Engineer: The target is peptide-methionine (R)-S-oxide reductase from Pseudomonadota.

Target sequence: MALAQKIEKLVLSDKEWRMKLTEKQFKILRKEGTEKPWSSPLNDEKREGVYHCAGCDLALFTSEMKYDSGTGWPSFYTHIEDALETKLDFKLIVPRTEYHCARCGGHQGHVFKDGPEPTGQRWCNNGEALRFVPHEKG

Starting minibinder: YEKYLMLVVAIARQGDYELQAKLYKQNPDVRMAFEEFLKYAKKHAKTEKRKRFYEKYKRFKEEVQKILSQ

Analyst: Every structure and effect we discuss is predicted, not measured.

Engineer: Take glutamate in place of the binder's Ala10, with leucine in place of Tyr40. Is predicted binding increased, decreased or unchanged?

Analyst: Decreased. Glu10 puts a charge against the target's nonpolar Phe112. In helix 3, Leu40 keeps target Pro37 but loses the tyrosine's contact with target Lys36. Either substitution could be responsible.

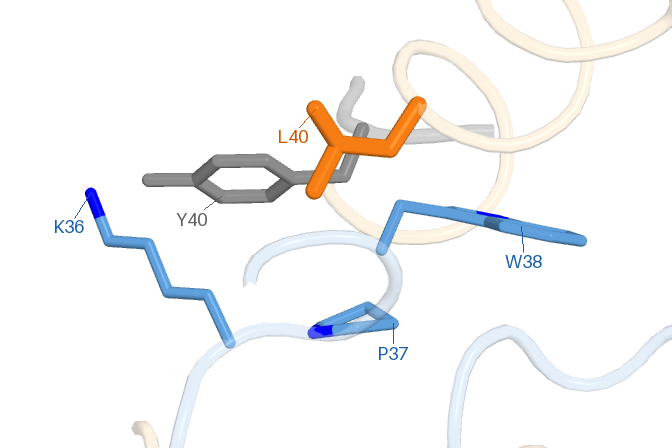
Leucine in place of Tyr40 near target Lys36, Pro37 and Trp38, with the old side chain gray, the new orange and the target blue. Dashes in these pictures mark polar contacts in a single prediction; the discussion ignores those that don't recur across predictions.

Engineer: How do arginine in place of Leu7 and histidine in place of Phe37 affect the computed favourability of binding?

Analyst: It goes down. Arg7 adds a salt bridge to target Asp89, while His37 trades packing on target Trp38 and Thr71 for a hydrogen bond to Thr71's backbone. The new polar contacts may not repay the lost packing.

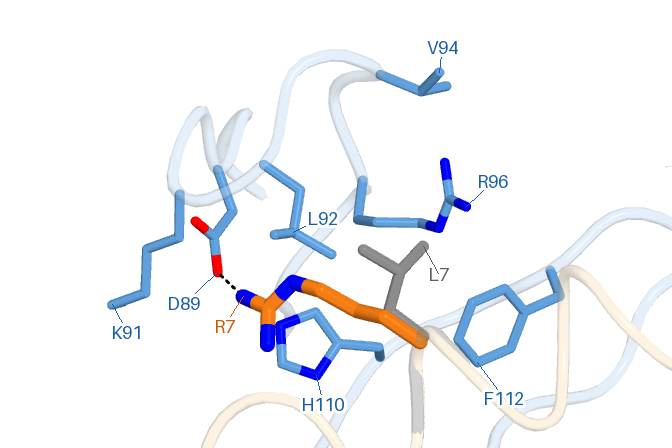
Arginine in place of Leu7, near target Asp89, Lys91, Leu92 and Arg96.

Engineer: Does tryptophan in place of Leu5, with isoleucine in place of Arg13, weaken binding?

Analyst: No, it is predicted to strengthen it. Both sit in helix 1. Leu5 touches target Thr34 and Trp73; the broader tryptophan spans target Glu35, Lys36, Pro37 and Trp73. Ile13 still packs on target Asp114, giving up a salt bridge and backbone hydrogen bonds but removing a positive charge near target Arg122. Either could help, and this variant becomes the parent.

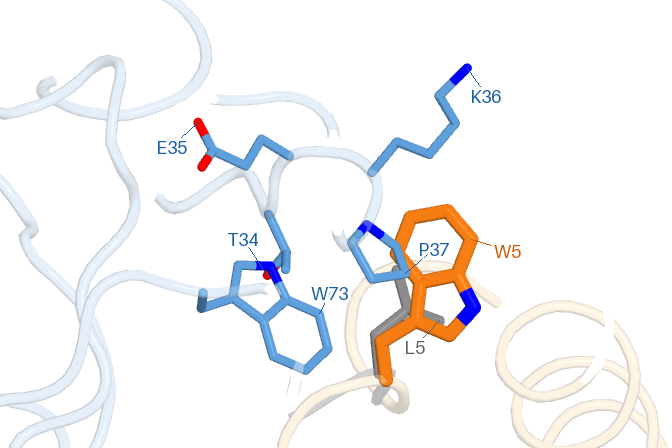
Tryptophan in place of Leu5, beside target residues Thr34 to Pro37 and Trp73.

Engineer: Does glutamate in place of Ala10, with isoleucine in place of Tyr57, leave affinity intact?

Analyst: No, predicted affinity drops. Glu10 again meets target Phe112. In helix 4, Ile57 loses the tyrosine's packing and backbone hydrogen bond with target Gly70. Both plausibly cost something.

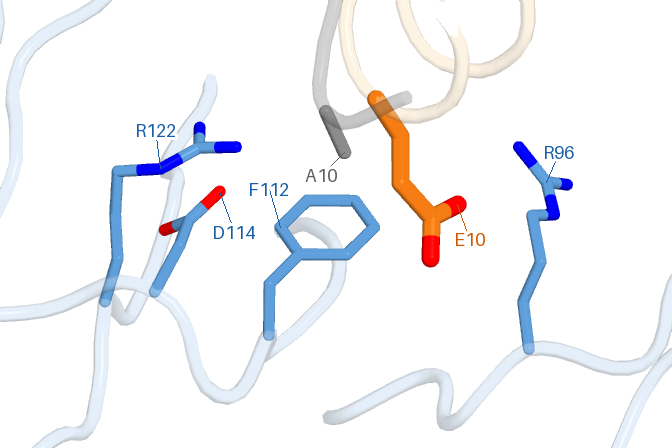
Glutamate in place of Ala10, near target Phe112, Asp114 and Arg122.

Engineer: True or false: glutamate in place of Met6, with arginine in place of Phe53, makes a weaker binder.

Analyst: False; predicted binding barely shifts. Met6 nestles among target Thr34, Trp73, Phe112 and Cys124. Glu6 keeps only Phe112 of these but hydrogen-bonds to target His110, perhaps compensating. Arg53 retains target Gly70 and loses Ser69. The parent stays.

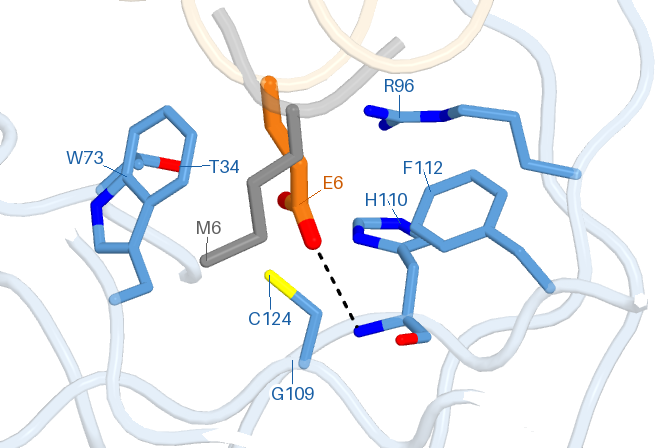
Glutamate in place of Met6, among target Trp73, His110, Phe112 and Cys124.

Engineer: Where does tryptophan in place of Ile13, with valine in place of Phe37, stand against the parent?

Analyst: Behind it, by prediction. Trp13 leaves target Asp114 for Gly70, Thr71 and the Ser69 backbone. Val37 looks too short to reach the phenylalanine's partners, target Pro37 and Thr71, though its share of the loss is uncertain.

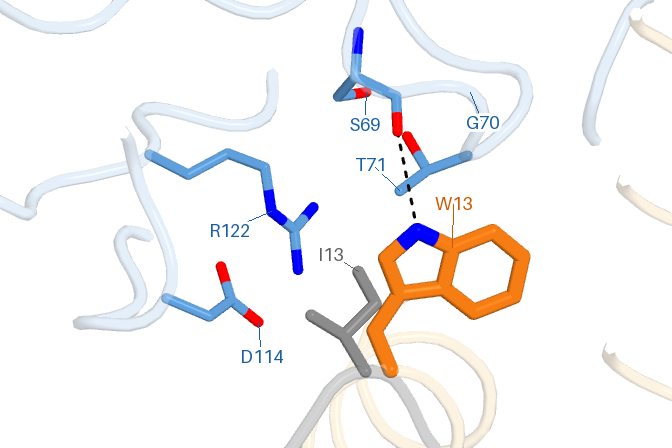
Tryptophan in place of Ile13, near target Ser69, Gly70, Thr71 and Asp114.

Engineer: Classify the effect of phenylalanine in place of Trp5 with leucine in place of Ala10.

Analyst: Predicted binding is greatly decreased. Phe5 loses target Glu35. Leu10 touches target Phe112 as alanine does, but the binder's Leu7 comes off target Arg96, suggesting that extra bulk displaces helix 1.

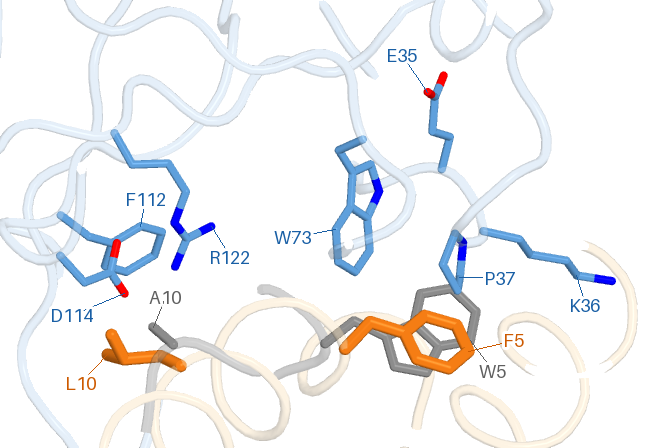
Phenylalanine in place of Trp5 and leucine in place of Ala10, near target Glu35, Trp73 and Phe112.

Engineer: What does glutamate in place of Met6, alone, do to the favourability of binding?

Analyst: It is essentially unaffected in the prediction. Glu6 again exchanges methionine's packing for a hydrogen bond to target His110, apparently an even trade.

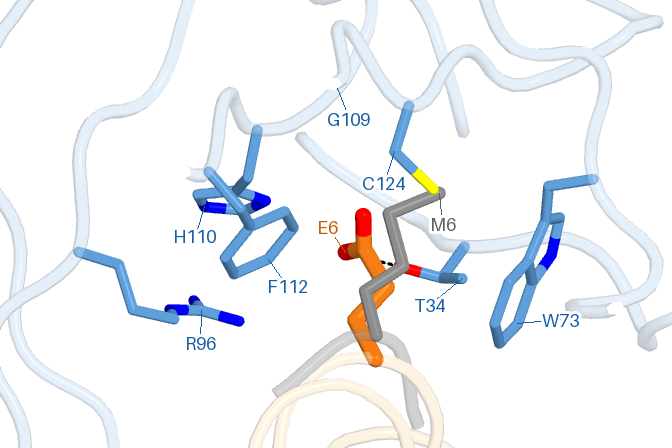
Glutamate in place of Met6, near target His110 and Phe112.

Engineer: Does lysine in place of Met6, with isoleucine in place of Val9, weaken binding?

Analyst: Yes, the predicted loss is large. Lys6 loses target Phe112, though it hydrogen-bonds to target Asn126 and the Cys124 backbone. Ile9 keeps target Thr71 but loses Trp73. A partly buried charge or crowding at position 9 could explain it.

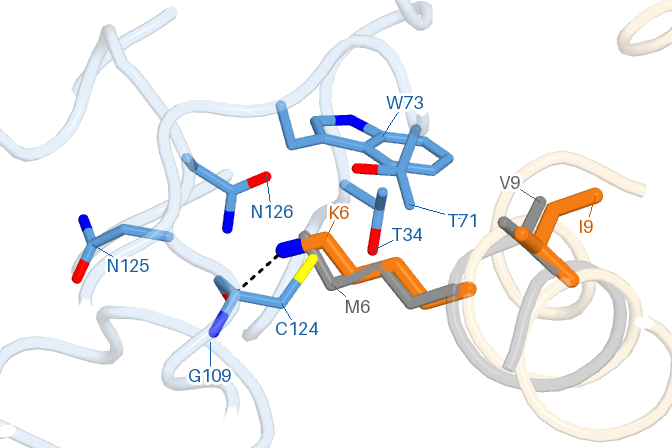
Lysine in place of Met6 and isoleucine in place of Val9, near target Thr71, Trp73, Cys124 and Asn126.

Engineer: Is affinity intact with threonine in place of Val9 and asparagine in place of Phe53?

Analyst: Yes, predicted affinity holds. Threonine resembles valine in shape and keeps target Thr71 and Trp73. Asn53 only grazes target Gly70, so the phenylalanine's packing seems dispensable.

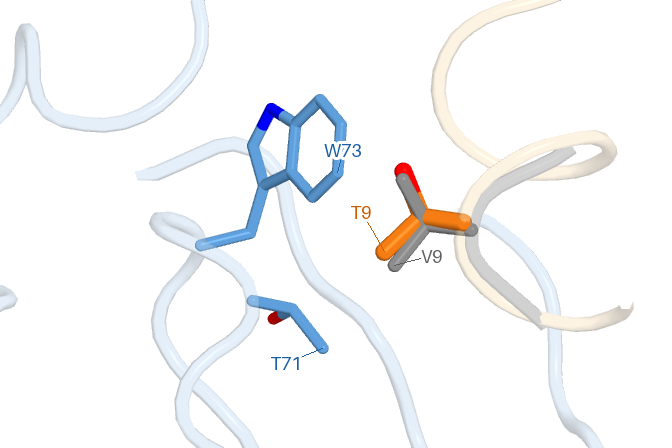
Threonine in place of Val9, beside target Thr71 and Trp73.

Engineer: True or false: isoleucine in place of Ala10 makes a weaker binder.

Analyst: True, it is predicted to be much weaker. Ile10 adds target Asp114 to the Phe112 contact, yet the binder's Leu7 again leaves target Arg96. Every larger residue tried here accompanies a loss, so space is probably tight.

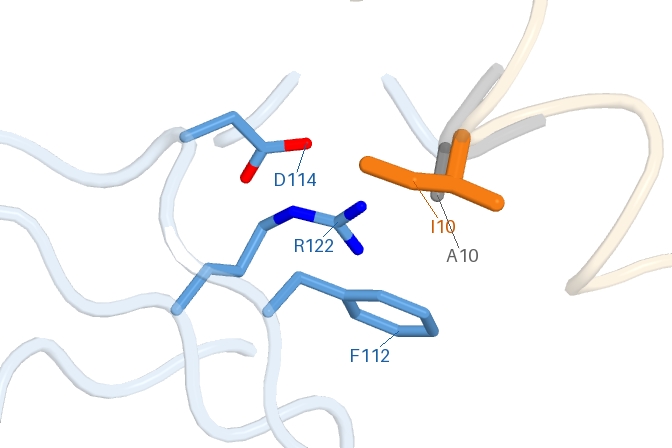
Isoleucine in place of Ala10, near target Phe112, Asp114 and Arg122.

Engineer: Where does phenylalanine in place of Trp5 stand on its own?

Analyst: Behind the parent in predicted binding. The smaller ring keeps target Lys36, Pro37 and Trp73 but misses Glu35, so tryptophan's reach seems to matter. The drop is smaller than with Leu10 alongside, which implicates that leucine too.

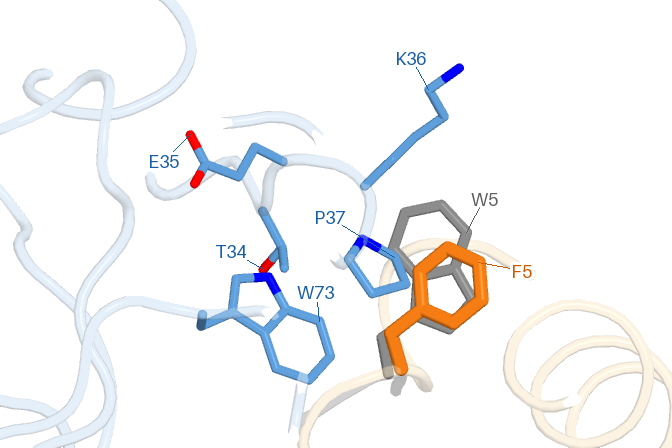
Phenylalanine in place of Trp5, beside target Glu35, Lys36, Pro37 and Trp73.

Engineer: How would you classify leucine in place of Phe37 with phenylalanine in place of Tyr57?

Analyst: Predicted binding is decreased. Leu37 keeps target Pro37 and swaps Thr71 for Trp38. Phe57 lacks the hydroxyl that bonds to the backbone of target Gly70, and makes no lasting contact. Their effects can't be separated.

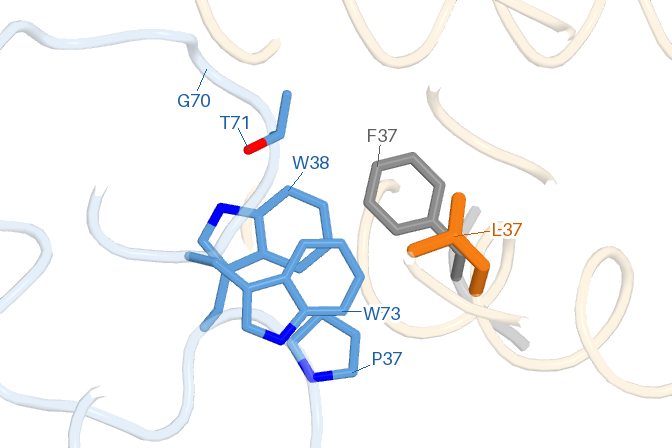
Leucine in place of Phe37, near target Pro37, Trp38 and Thr71.

Engineer: How is the favourability of binding affected by tryptophan in place of Met6?

Analyst: It falls sharply in the prediction. Trp6 keeps target Trp73 but loses Thr34, Phe112 and Cys124. A wide, rigid ring probably cannot fit where slender methionine or glutamate can.

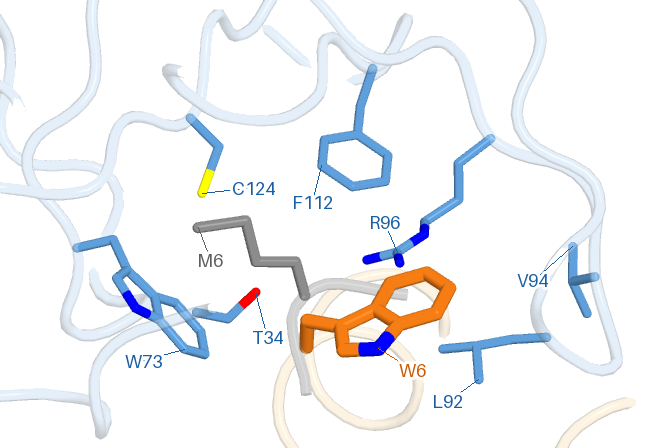
Tryptophan in place of Met6, near target Thr34, Trp73, Phe112 and Cys124.

Engineer: Does isoleucine in place of Ala41 weaken binding?

Analyst: Yes, it is predicted to. Ile41, in helix 3, packs on target Trp38, which alanine only brushes, but the binder's Tyr57 loses its packing on target Gly70. The branched side chain may disturb its neighbours.

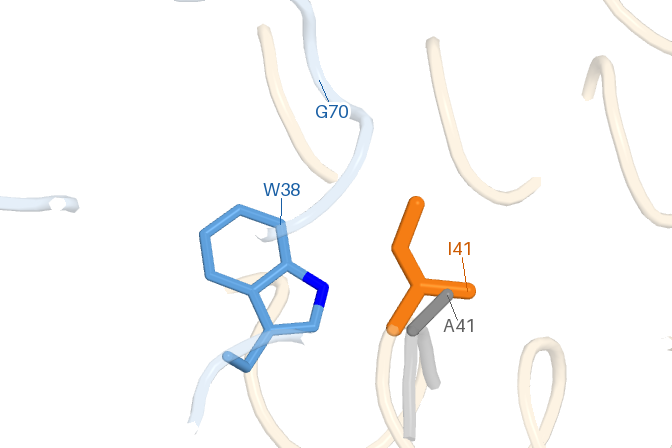
Isoleucine in place of Ala41, near target Trp38 and Gly70.

Engineer: Does proline in place of Lys3 leave affinity intact?

Analyst: Predicted affinity actually increases. Lys3, in the loop before helix 1, hardly reaches target Arg96, whereas Pro3 rests against target Lys91. Proline may stiffen the loop, and it removes a positive charge near two basic target residues. This is the new parent.

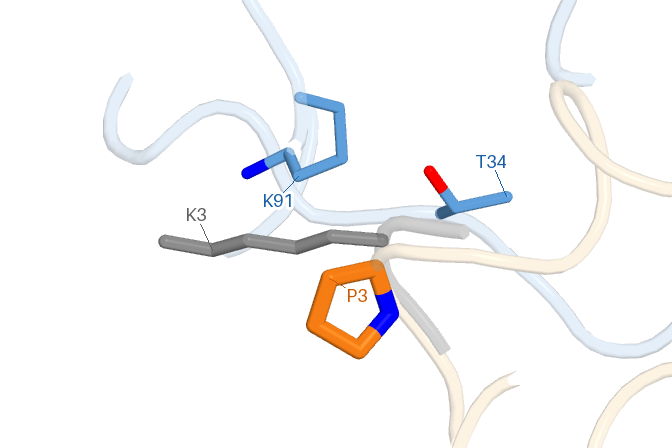
Proline in place of Lys3, near target Thr34 and Lys91.

Engineer: True or false: serine in place of Thr47 makes a weaker binder.

Analyst: False; computed binding hardly moves. Neither side chain at this loop position makes steady contact with the target.

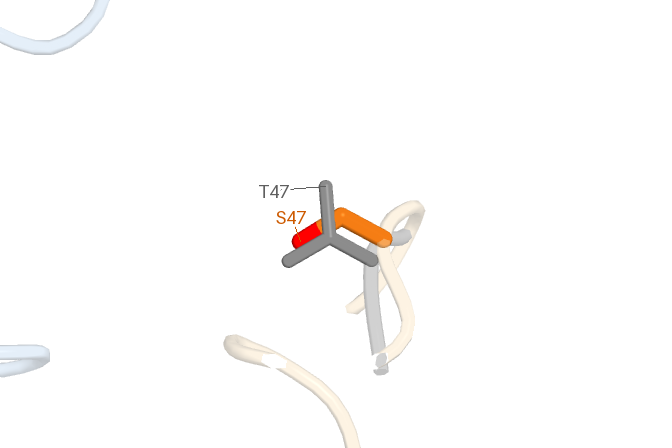
Serine in place of Thr47, with no target residue close enough to draw.

Engineer: Where does phenylalanine in place of Ala41 stand?

Analyst: Level with the parent, by prediction, so it isn't kept. Phe41 adds packing on target Trp38 and Gly70 without evident benefit. Since isoleucine fares worse here, shape may matter more than size.

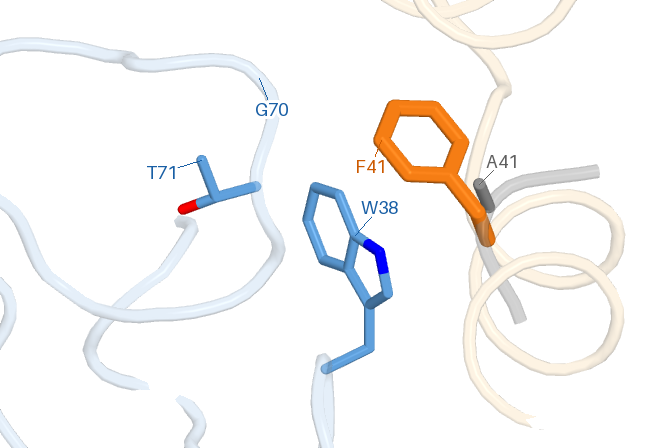
Phenylalanine in place of Ala41, near target Trp38, Gly70 and Thr71.

Engineer: Classify the effect of glutamate in place of Phe53 with leucine in place of Lys58.

Analyst: Predicted binding is increased, and both are kept. Their own contacts don't explain it: Glu53 gives up target Ser69 and Gly70 and sits near the like-charged target Asp68, while position 58 has no steady contact before or after. Elsewhere, the binder's Glu2 gains a salt bridge to target Lys91, Tyr4 meets target Arg96 and Trp5 reaches target Thr34, so the effect may be indirect.

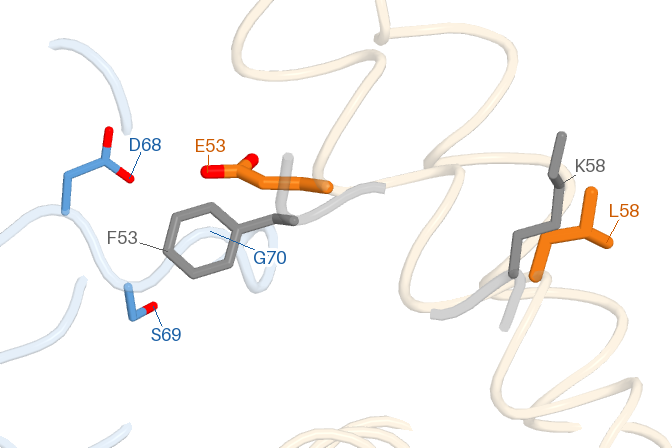
Glutamate in place of Phe53 and leucine in place of Lys58, with target Asp68, Ser69 and Gly70.

Engineer: Which design is best overall?

Analyst: That last variant, carrying Pro3, Trp5, Ile13, Glu53 and Leu58. It is predicted to bind far better than the starting design, with a confidently modelled interface.

Final sequence: YEPYWMLVVAIAIQGDYELQAKLYKQNPDVRMAFEEFLKYAKKHAKTEKRKREYEKYLRFKEEVQKILSQ

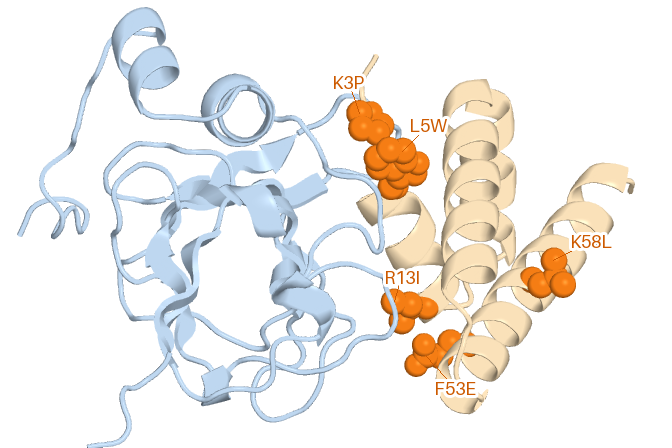
The final complex, with the target pale blue, the binder pale orange and side chains that differ from the start as orange spheres.

Engineer: What does this target want from a binder?

Analyst: The predictions favor a closely fitted helix 1, preceded by proline at position 3. Position 5 wants a broad ring, best tryptophan, across target Thr34 to Pro37 and Trp73. Position 6 wants a slender side chain, methionine or glutamate. Valine or threonine suits position 9, and position 10 should stay alanine against target Phe112. Ile13 is compatible with target Asp114, though never tested alone.

On paired evidence only, they also favor keeping the binder's Phe37 and Tyr40 around target Pro37, and Tyr57 for its hydrogen bond to target Gly70. Position 53 is permissive. Avoid bulk at 10, tryptophan at 6, Lys6 combined with Ile9, and isoleucine at 41: an added contact need not improve predicted binding.